The target was the flagellar protein FlgN from a Thermotogota bacterium, possibly a single domain of it. Its site was a largely helical surface of leucines, valines and aromatic residues, interspersed with charged side chains. The binder was a 70-residue minibinder with two helices and a C-terminal tail.

Target sequence: MQIRLDEFLNLLVARLDSLEVALDDLKLRTNVLARLLKARAEFDKSDVKSAVKEEFEVMKSAGMISEYKEEEVVGYSEQLWNWLNGNVQELREALEKYREKLEKVAQQVKSKANIDIASPDLITQLDQLKKGRKGEPPKIL

Starting binder: SKKERSELAEKLGDIMLELLAEVSKPLKKLAKKDGPESEKKAEEVIRKLERVMTKAFELYMQFMLGAASQ

Co-folded model of the target and the binder:
């Protein structure tokens, strides 16, 4: 496929705008649902676990996952239960650390883009990442 | 444990920020070679990517750390 760089950048902007809208919508919907559940519903941890398991079965039937483990059902149920009962302080601390690091990265990108723009070593490092695992393994739960 | 989840969440943030840097630097380099209009658009792309990644991190941390929004 051959496209001009400005056309490619315009496509990226449109995709990022769409993702931002979807994230905003998801956050709003989940927050509203959580408020309704906390205010109006009586349920316990076993109800949450059942709902998680039902969702995993739907995802499996739809081909989105091939299988799931009981440990995953339990883990997600505990996270969702804790989410409904909320610890805002830990979230605030995690976000503050992330924003601090983001500001440092943004400064490095701005500085290095002005000075290191012609550096071939970064492109070589990206090529090495494509050929195999470098650095730490994935750490997602 | 909650401590283990918090440590993994911080490492996820580090990985996301490393990827942002690794994408942003070559994008700015390519756009600067193409001209000032492309350079300007690439900066817009990077700003939006930063914002989207921050929103995604925040949403995921709400689930991982057990905090519903007020």

All structures, and all gains, losses and neutral effects, were computed rather than measured. Each variant was built on and compared with the reference, the best design up to that point. Replaced residues belong to the binder, and their contact partners to the target.

Gln62Met+Ser69Gly altered the end of helix 2, where Gln62 met target Leu91, and the tail, where Ser69 met Asn31. This variant was predicted to be a stronger binder and became the reference. Met62 lay against Lys27, and the Gly69 backbone hydrogen-bonded to Asn31 and Arg35. Glycine's flexibility may have let the tail settle, although neither replacement was tested alone.

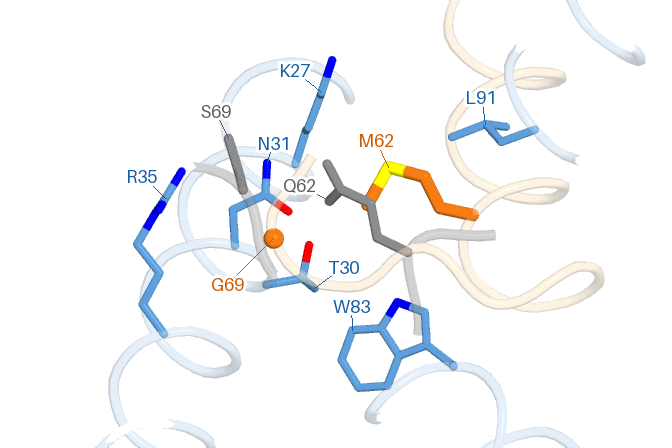
Gln62Met+Ser69Gly near target Lys27, Asn31, Arg35 and Leu91, with old side chains gray, new ones orange and target residues blue. Dashes in these pictures mark polar contacts in a single prediction; some don't hold up in repeat predictions, and the text doesn't count them.

Glu10Arg+Asp14Asn replaced two helix 1 acids, both paired with target Lys101. The prediction was that binding went down. Neither new residue kept a steady partner, suggesting that this basic patch preferred negative charge opposite it.

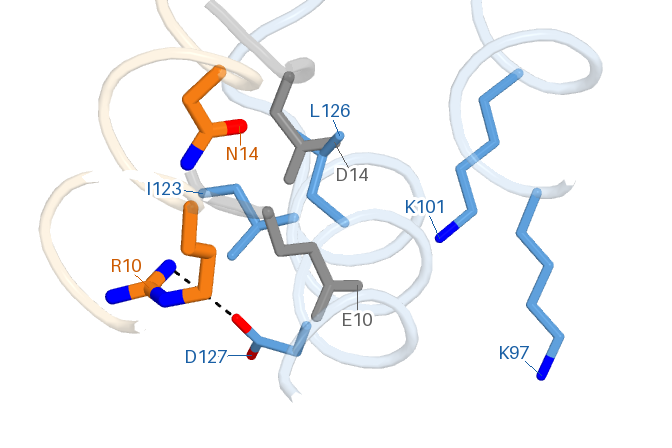
Glu10Arg+Asp14Asn near target Lys97 and Lys101.

Val45Ala+Gln70Leu changed a helix 2 valine touching target Leu9 and Leu12, and the terminal glutamine, which met Asn31 and Val88. Binding was expected to be severely compromised. Ala45 retained only Leu12, while Leu70 reached Leu91, Arg92 and Leu95. Binder Thr54, Leu59 and Leu65 each lost a contact, so the new hydrophobic terminus may have disturbed packing elsewhere.

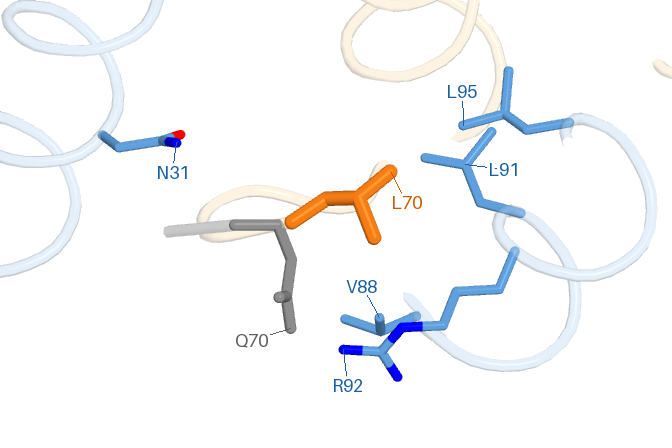
Gln70Leu near target Asn31, Val88, Leu91, Arg92 and Leu95.

Ser24Leu+Leu49Trp+Ala68Leu enlarged residues facing target Val109, Leu16 and Trp83, respectively; Ala68 also touched Leu84 and made backbone hydrogen bonds to Lys38 and Trp83. The variant was modelled as a much weaker binder. Leu24 lost its partner, Trp49 still met Leu16, and Leu68 touched Lys38 and Trp83 without either hydrogen bond. Added bulk may have prevented a close fit.

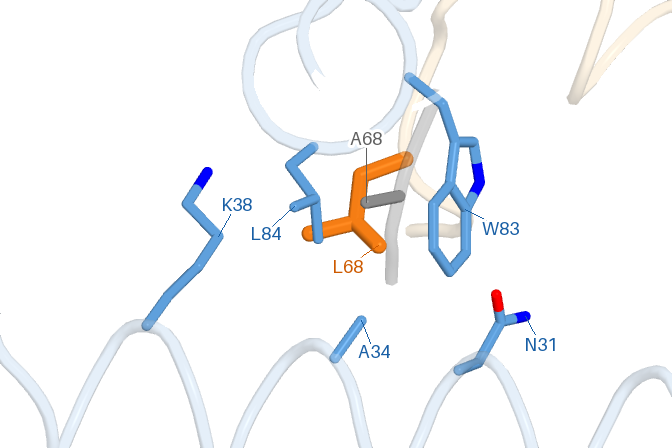
Ala68Leu near target Lys38, Trp83 and Leu84.

Leu17Tyr+Glu18Met changed a helix 1 leucine nestled among target Tyr98, Lys101 and Leu102, and a glutamate with no lasting partner. Predicted binding fell. Tyr17 touched only Val105, and Met18 reached Ile117 and Leu122. The ring may have fitted the leucine's site poorly, and binder Glu10 also lost its salt bridge to Lys101.

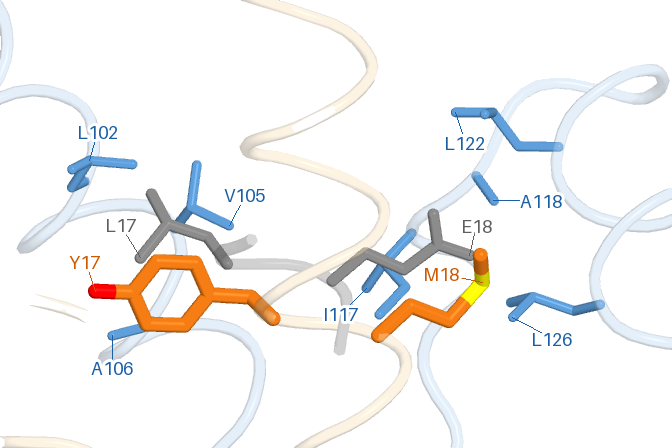
Leu17Tyr+Glu18Met near target Leu102, Val105, Ile117 and Leu122.

In Leu12Gln+Leu20Tyr+Ala67Gly, the original Leu12 had no stable target contact, Leu20 grazed target Leu102 and Val105, and Ala67 rested on Leu91. Binding was expected to improve, and this variant became the reference. Tyr20 covered Leu102, Val105 and Ala106, whereas Gln12 stayed unengaged and Gly67 made only glancing contacts. Better filling of that hydrophobic patch was a plausible cause, though not an isolated one.

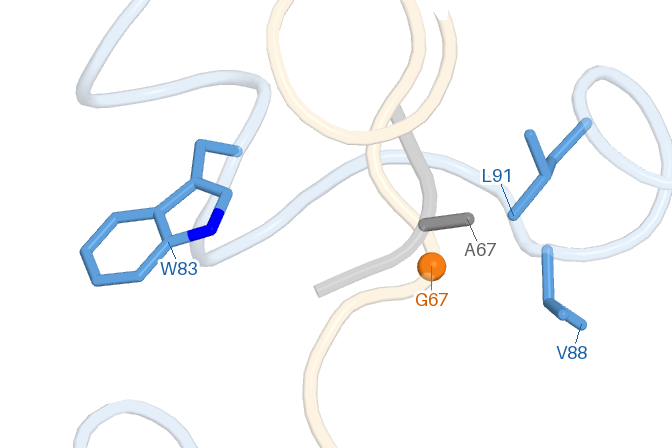
Ala67Gly near target Trp83, Val88 and Leu91.

Leu30Val+Ala68Ile replaced a helix 1 contact with target Leu5 and the tail alanine, which met Trp83 and hydrogen-bonded to Lys38. This was predicted to be a weaker binder than the reference. Val30 scarcely reached Leu5, while Ile68 touched Ala34, Lys38, Trp83 and Leu84 but lost the hydrogen bond. Broader contact apparently did not offset these losses.

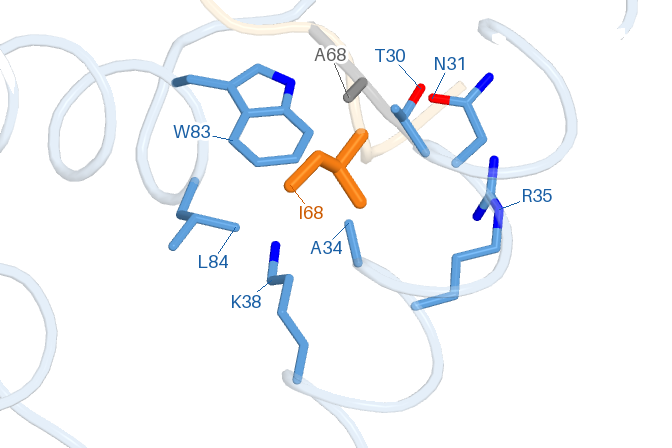
Ala68Ile near target Ala34, Lys38, Trp83 and Leu84.

Ile15Met+Glu18Ser+Lys48Ile changed two unengaged helix 1 residues and a helix 2 lysine that lay along target Val13 and Leu16 and paired with Asp17. Predicted binding was essentially flat, and the reference was retained. Met15 and Ser18 stayed unengaged, and Ile48 kept both hydrophobic partners, suggesting that the salt bridge was dispensable.

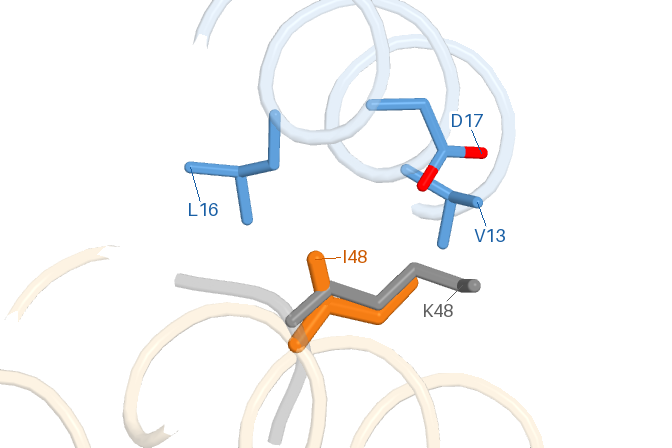
Lys48Ile near target Val13, Leu16 and Asp17.

Ser24Pro+Glu50Leu+Val52Arg replaced residues contacting, in turn, target Val109, Leu102 and the Leu16, Leu19 and Glu20 cluster. Binding was expected to be greatly impaired. The binder shifted on the target: Pro24 kept Val109, Leu50 had no steady partner, and Arg52 moved toward Val13 and paired with Asp17. A long charged side chain at a largely hydrophobic site, or proline within a helix, could have caused the displacement.

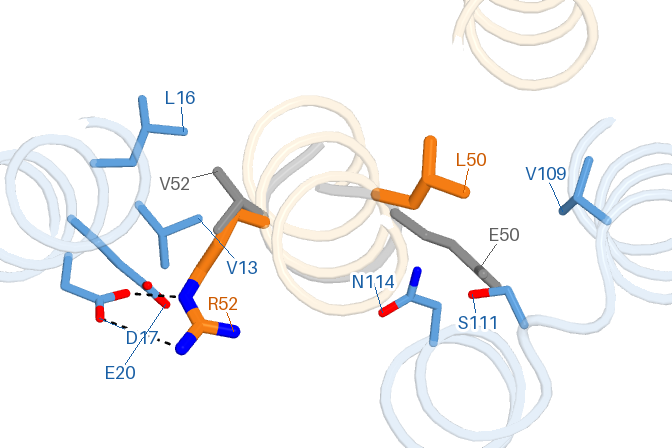
Val52Arg+Glu50Leu near target Val13, Leu16, Asp17 and Val109, with the old binder laid onto the new pose.

Leu8Arg+Glu10Lys+Val52Phe altered an unengaged leucine, the glutamate bridging target Lys97 and Lys101, and the valine against Leu16, Leu19 and Glu20. The variant was predicted to bind more weakly. Arg8 brushed Gln79, Lys10 sat near the like-charged Lys101, and Phe52 exchanged Leu16 for Leu23. Charge repulsion and a poorly fitting ring were both possible causes.

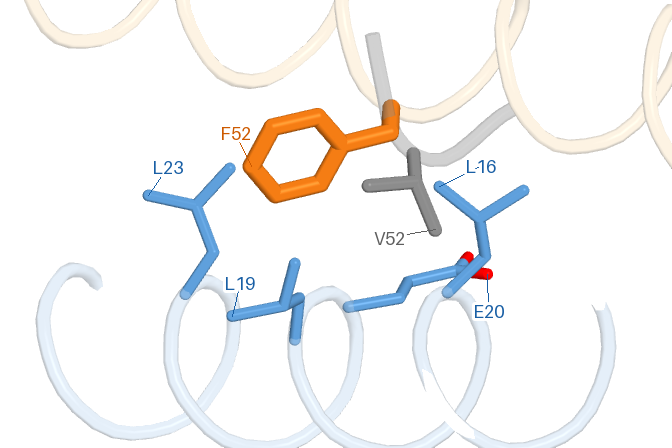
Val52Phe near target Leu16, Leu19, Glu20 and Leu23.

Met16Leu+Tyr20Phe+Ile46Leu changed two residues lightly touching target Tyr98 and Val109, and the tyrosine covering Leu102, Val105 and Ala106. The computed effect was a decrease in binding. Leu16 still grazed Tyr98, Phe20 lost Val105, and Leu46 had no regular partner. Tyrosine may have seated better than phenylalanine, although the other two replacements could have altered packing within the binder.

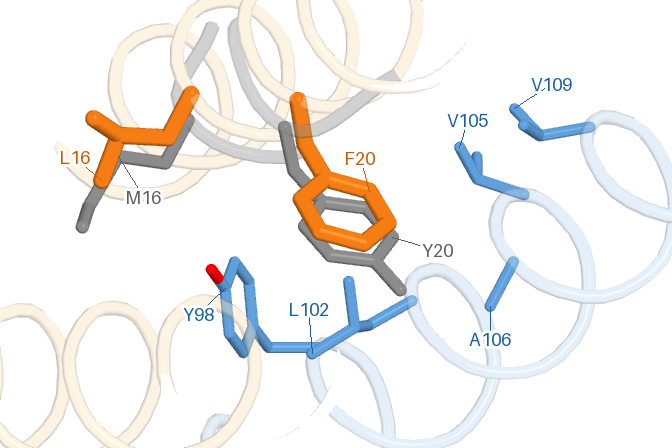
Tyr20Phe+Met16Leu near target Tyr98, Leu102, Val105 and Ala106.

Lys29Arg+Val45Ala changed an unengaged lysine and the valine touching target Leu9 and Leu12. Binding was expected to be about unchanged, so the reference stood. Arg29 skimmed Ala113 and Asn114, and Ala45 again kept only Leu12. This tolerance pointed to Gln70Leu as the likelier liability in the earlier pairing, although the reference had since changed.

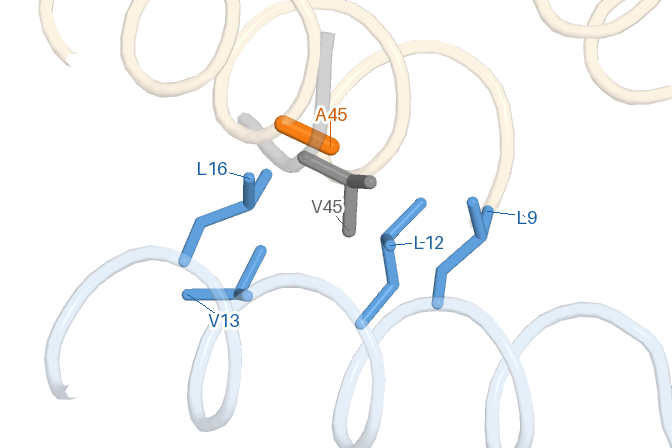
Val45Ala near target Leu9 and Leu12.

Leu17Tyr+Leu30Met+Lys41Gln replaced the leucine among target Tyr98, Lys101 and Leu102, the leucine on Leu5, and a lysine that touched Leu9 and hydrogen-bonded to Asn10. This was modelled as a far weaker binder. Tyr17 again left Tyr98 and Lys101, Met30 only grazed Leu5, and Gln41 kept its neighbors but not the hydrogen bond. These losses may have accumulated.

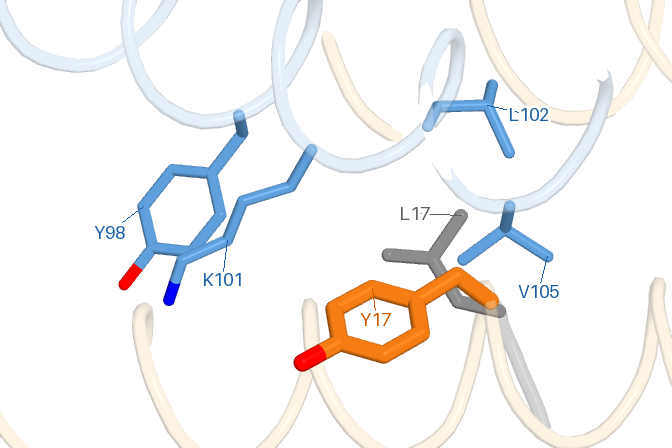
Leu17Tyr near target Tyr98, Lys101, Leu102 and Val105.

Arg5Tyr+Arg51Lys+Leu59Arg changed arginines paired with target Glu90 and Glu20, and a helix 2 leucine against Leu23, Leu26 and Lys27. Binding was predicted to drop. Lys51 preserved its salt bridge, but Tyr5 moved to Gln79 and Arg59 touched only Lys27. Losing the Glu90 pairing and putting charge beside two leucines could each have contributed.

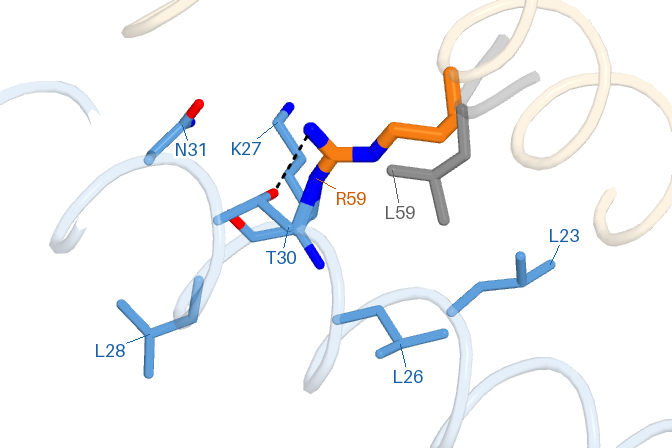
Leu59Arg near target Leu23, Leu26 and Lys27.

Glu50Asp+Val52Ile altered the helix 2 residues resting on target Leu102 and on Leu16, Leu19 and Glu20. Binding was expected to be sharply reduced. Asp50 kept Leu102, while Ile52 lost Leu19 and binder Leu49 lost Leu16. These modest changes did not fully explain so large an effect; a tight fit at position 52 or aspartate's lower helix propensity may have mattered.

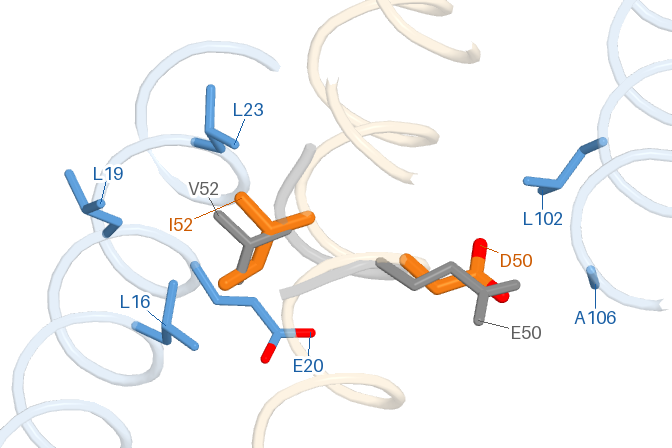
Val52Ile+Glu50Asp near target Leu16, Leu19, Glu20 and Leu102.

Leu17Ile+Glu50Lys changed two residues contacting target Leu102, the leucine also meeting Tyr98 and Lys101. The variant was predicted to bind much like the reference and was not carried forward. Ile17 kept all three partners and added Val105, while Lys50 kept Leu102, reached Ala106 and paired with Glu103. Position 17 thus seemed to accept a similarly sized aliphatic residue, and position 50 either charge on a long side chain.

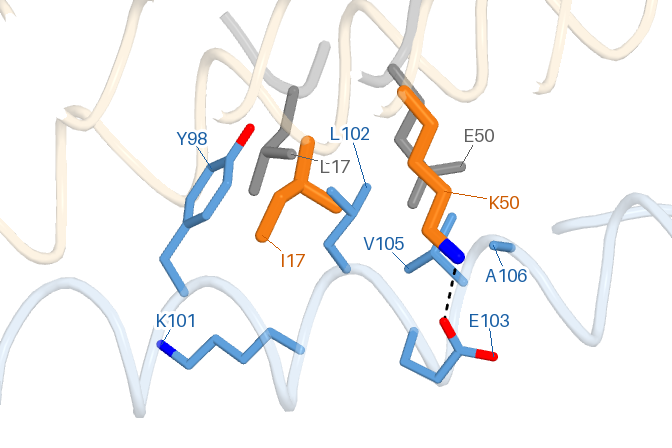
Leu17Ile+Glu50Lys near target Tyr98, Lys101, Leu102, Glu103 and Val105.

Ala56Phe+Met62Glu+Ala68Leu replaced residues against target Leu23, Leu91 and Trp83, the last also hydrogen-bonded to Lys38. Predicted binding fell steeply. Phe56 stayed on Leu23, and Glu62 kept Leu91 and paired with Lys27, which binder Glu58 no longer bridged. Leu68 gained a backbone hydrogen bond to Trp83 but lost the one to Lys38. Crowding at either former alanine was a possible cause.

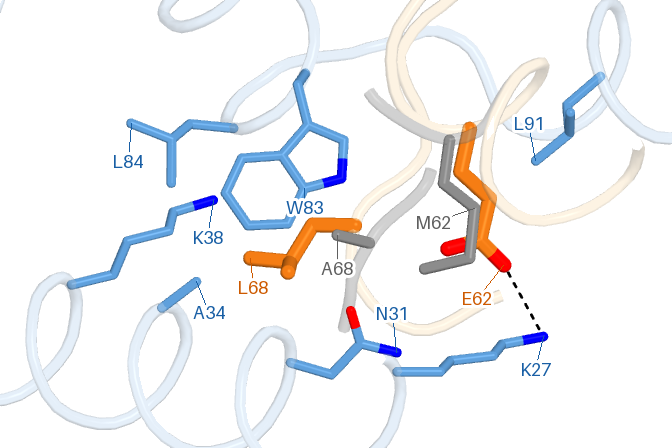
Ala68Leu+Met62Glu near target Lys27, Lys38, Trp83 and Leu91.

Glu18Phe+Met62Phe+Phe63Leu changed an unengaged glutamate, the methionine on target Leu91, and the phenylalanine on Gln79 and Leu80. Binding was expected to be heavily compromised. Phe18 reached Leu122, Phe62 met Asn31, Trp83 and Leu91, and Leu63 touched only Trp83. Binder Ala56 and Leu59 both lost Leu23, suggesting that the relocated ring unseated this end of helix 2.

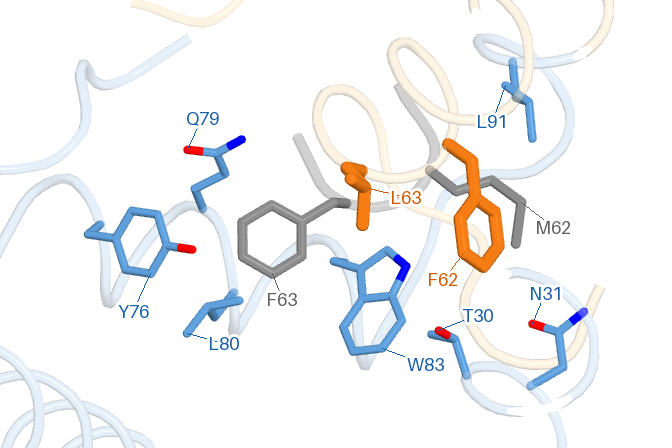
Met62Phe+Phe63Leu near target Asn31, Gln79, Leu80, Trp83 and Leu91.

The best design overall carried Leu12Gln+Leu20Tyr+Gln62Met+Ala67Gly+Ser69Gly. It had a confidently modelled interface and was predicted to bind far better than the starting binder.

Final binder: SKKERSELAEKQGDIMLELYAEVSKPLKKLAKKDGPESEKKAEEVIRKLERVMTKAFELYMMFMLGGAGQ

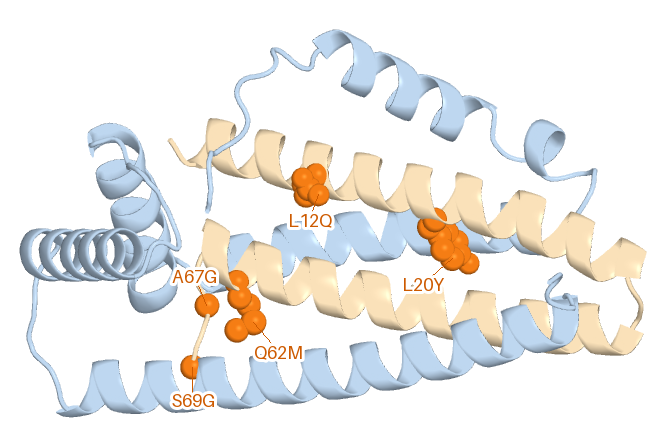
The final complex, with the target pale blue, the binder pale orange and side chains that differ from the start as orange spheres.

Because replacements always came in groups, preferences at single positions remained inferences. On binder helix 1, the predictions favored acids at 10 and 14 opposite target Lys97 and Lys101, leucine or isoleucine at 17, tyrosine at 20 over target Leu102, Val105 and Ala106, and leucine at 30 against target Leu5. On helix 2, they favored compact hydrophobic residues, with Val52, Ala56 and Leu59 along target Leu16, Leu19, Leu23 and Leu26, followed by Met62 on target Leu91 and Phe63 on target Leu80. In the tail, they favored the small Gly67, Ala68 and Gly69, with backbone hydrogen bonds to target Asn31, Arg35 and Lys38. Binder positions 15, 18, 29, 45 and 48 tolerated some change. The predictions argued against positive charge at 10 or 59, tyrosine at 17, larger side chains at 52, 56 or 68, and leucine at 70.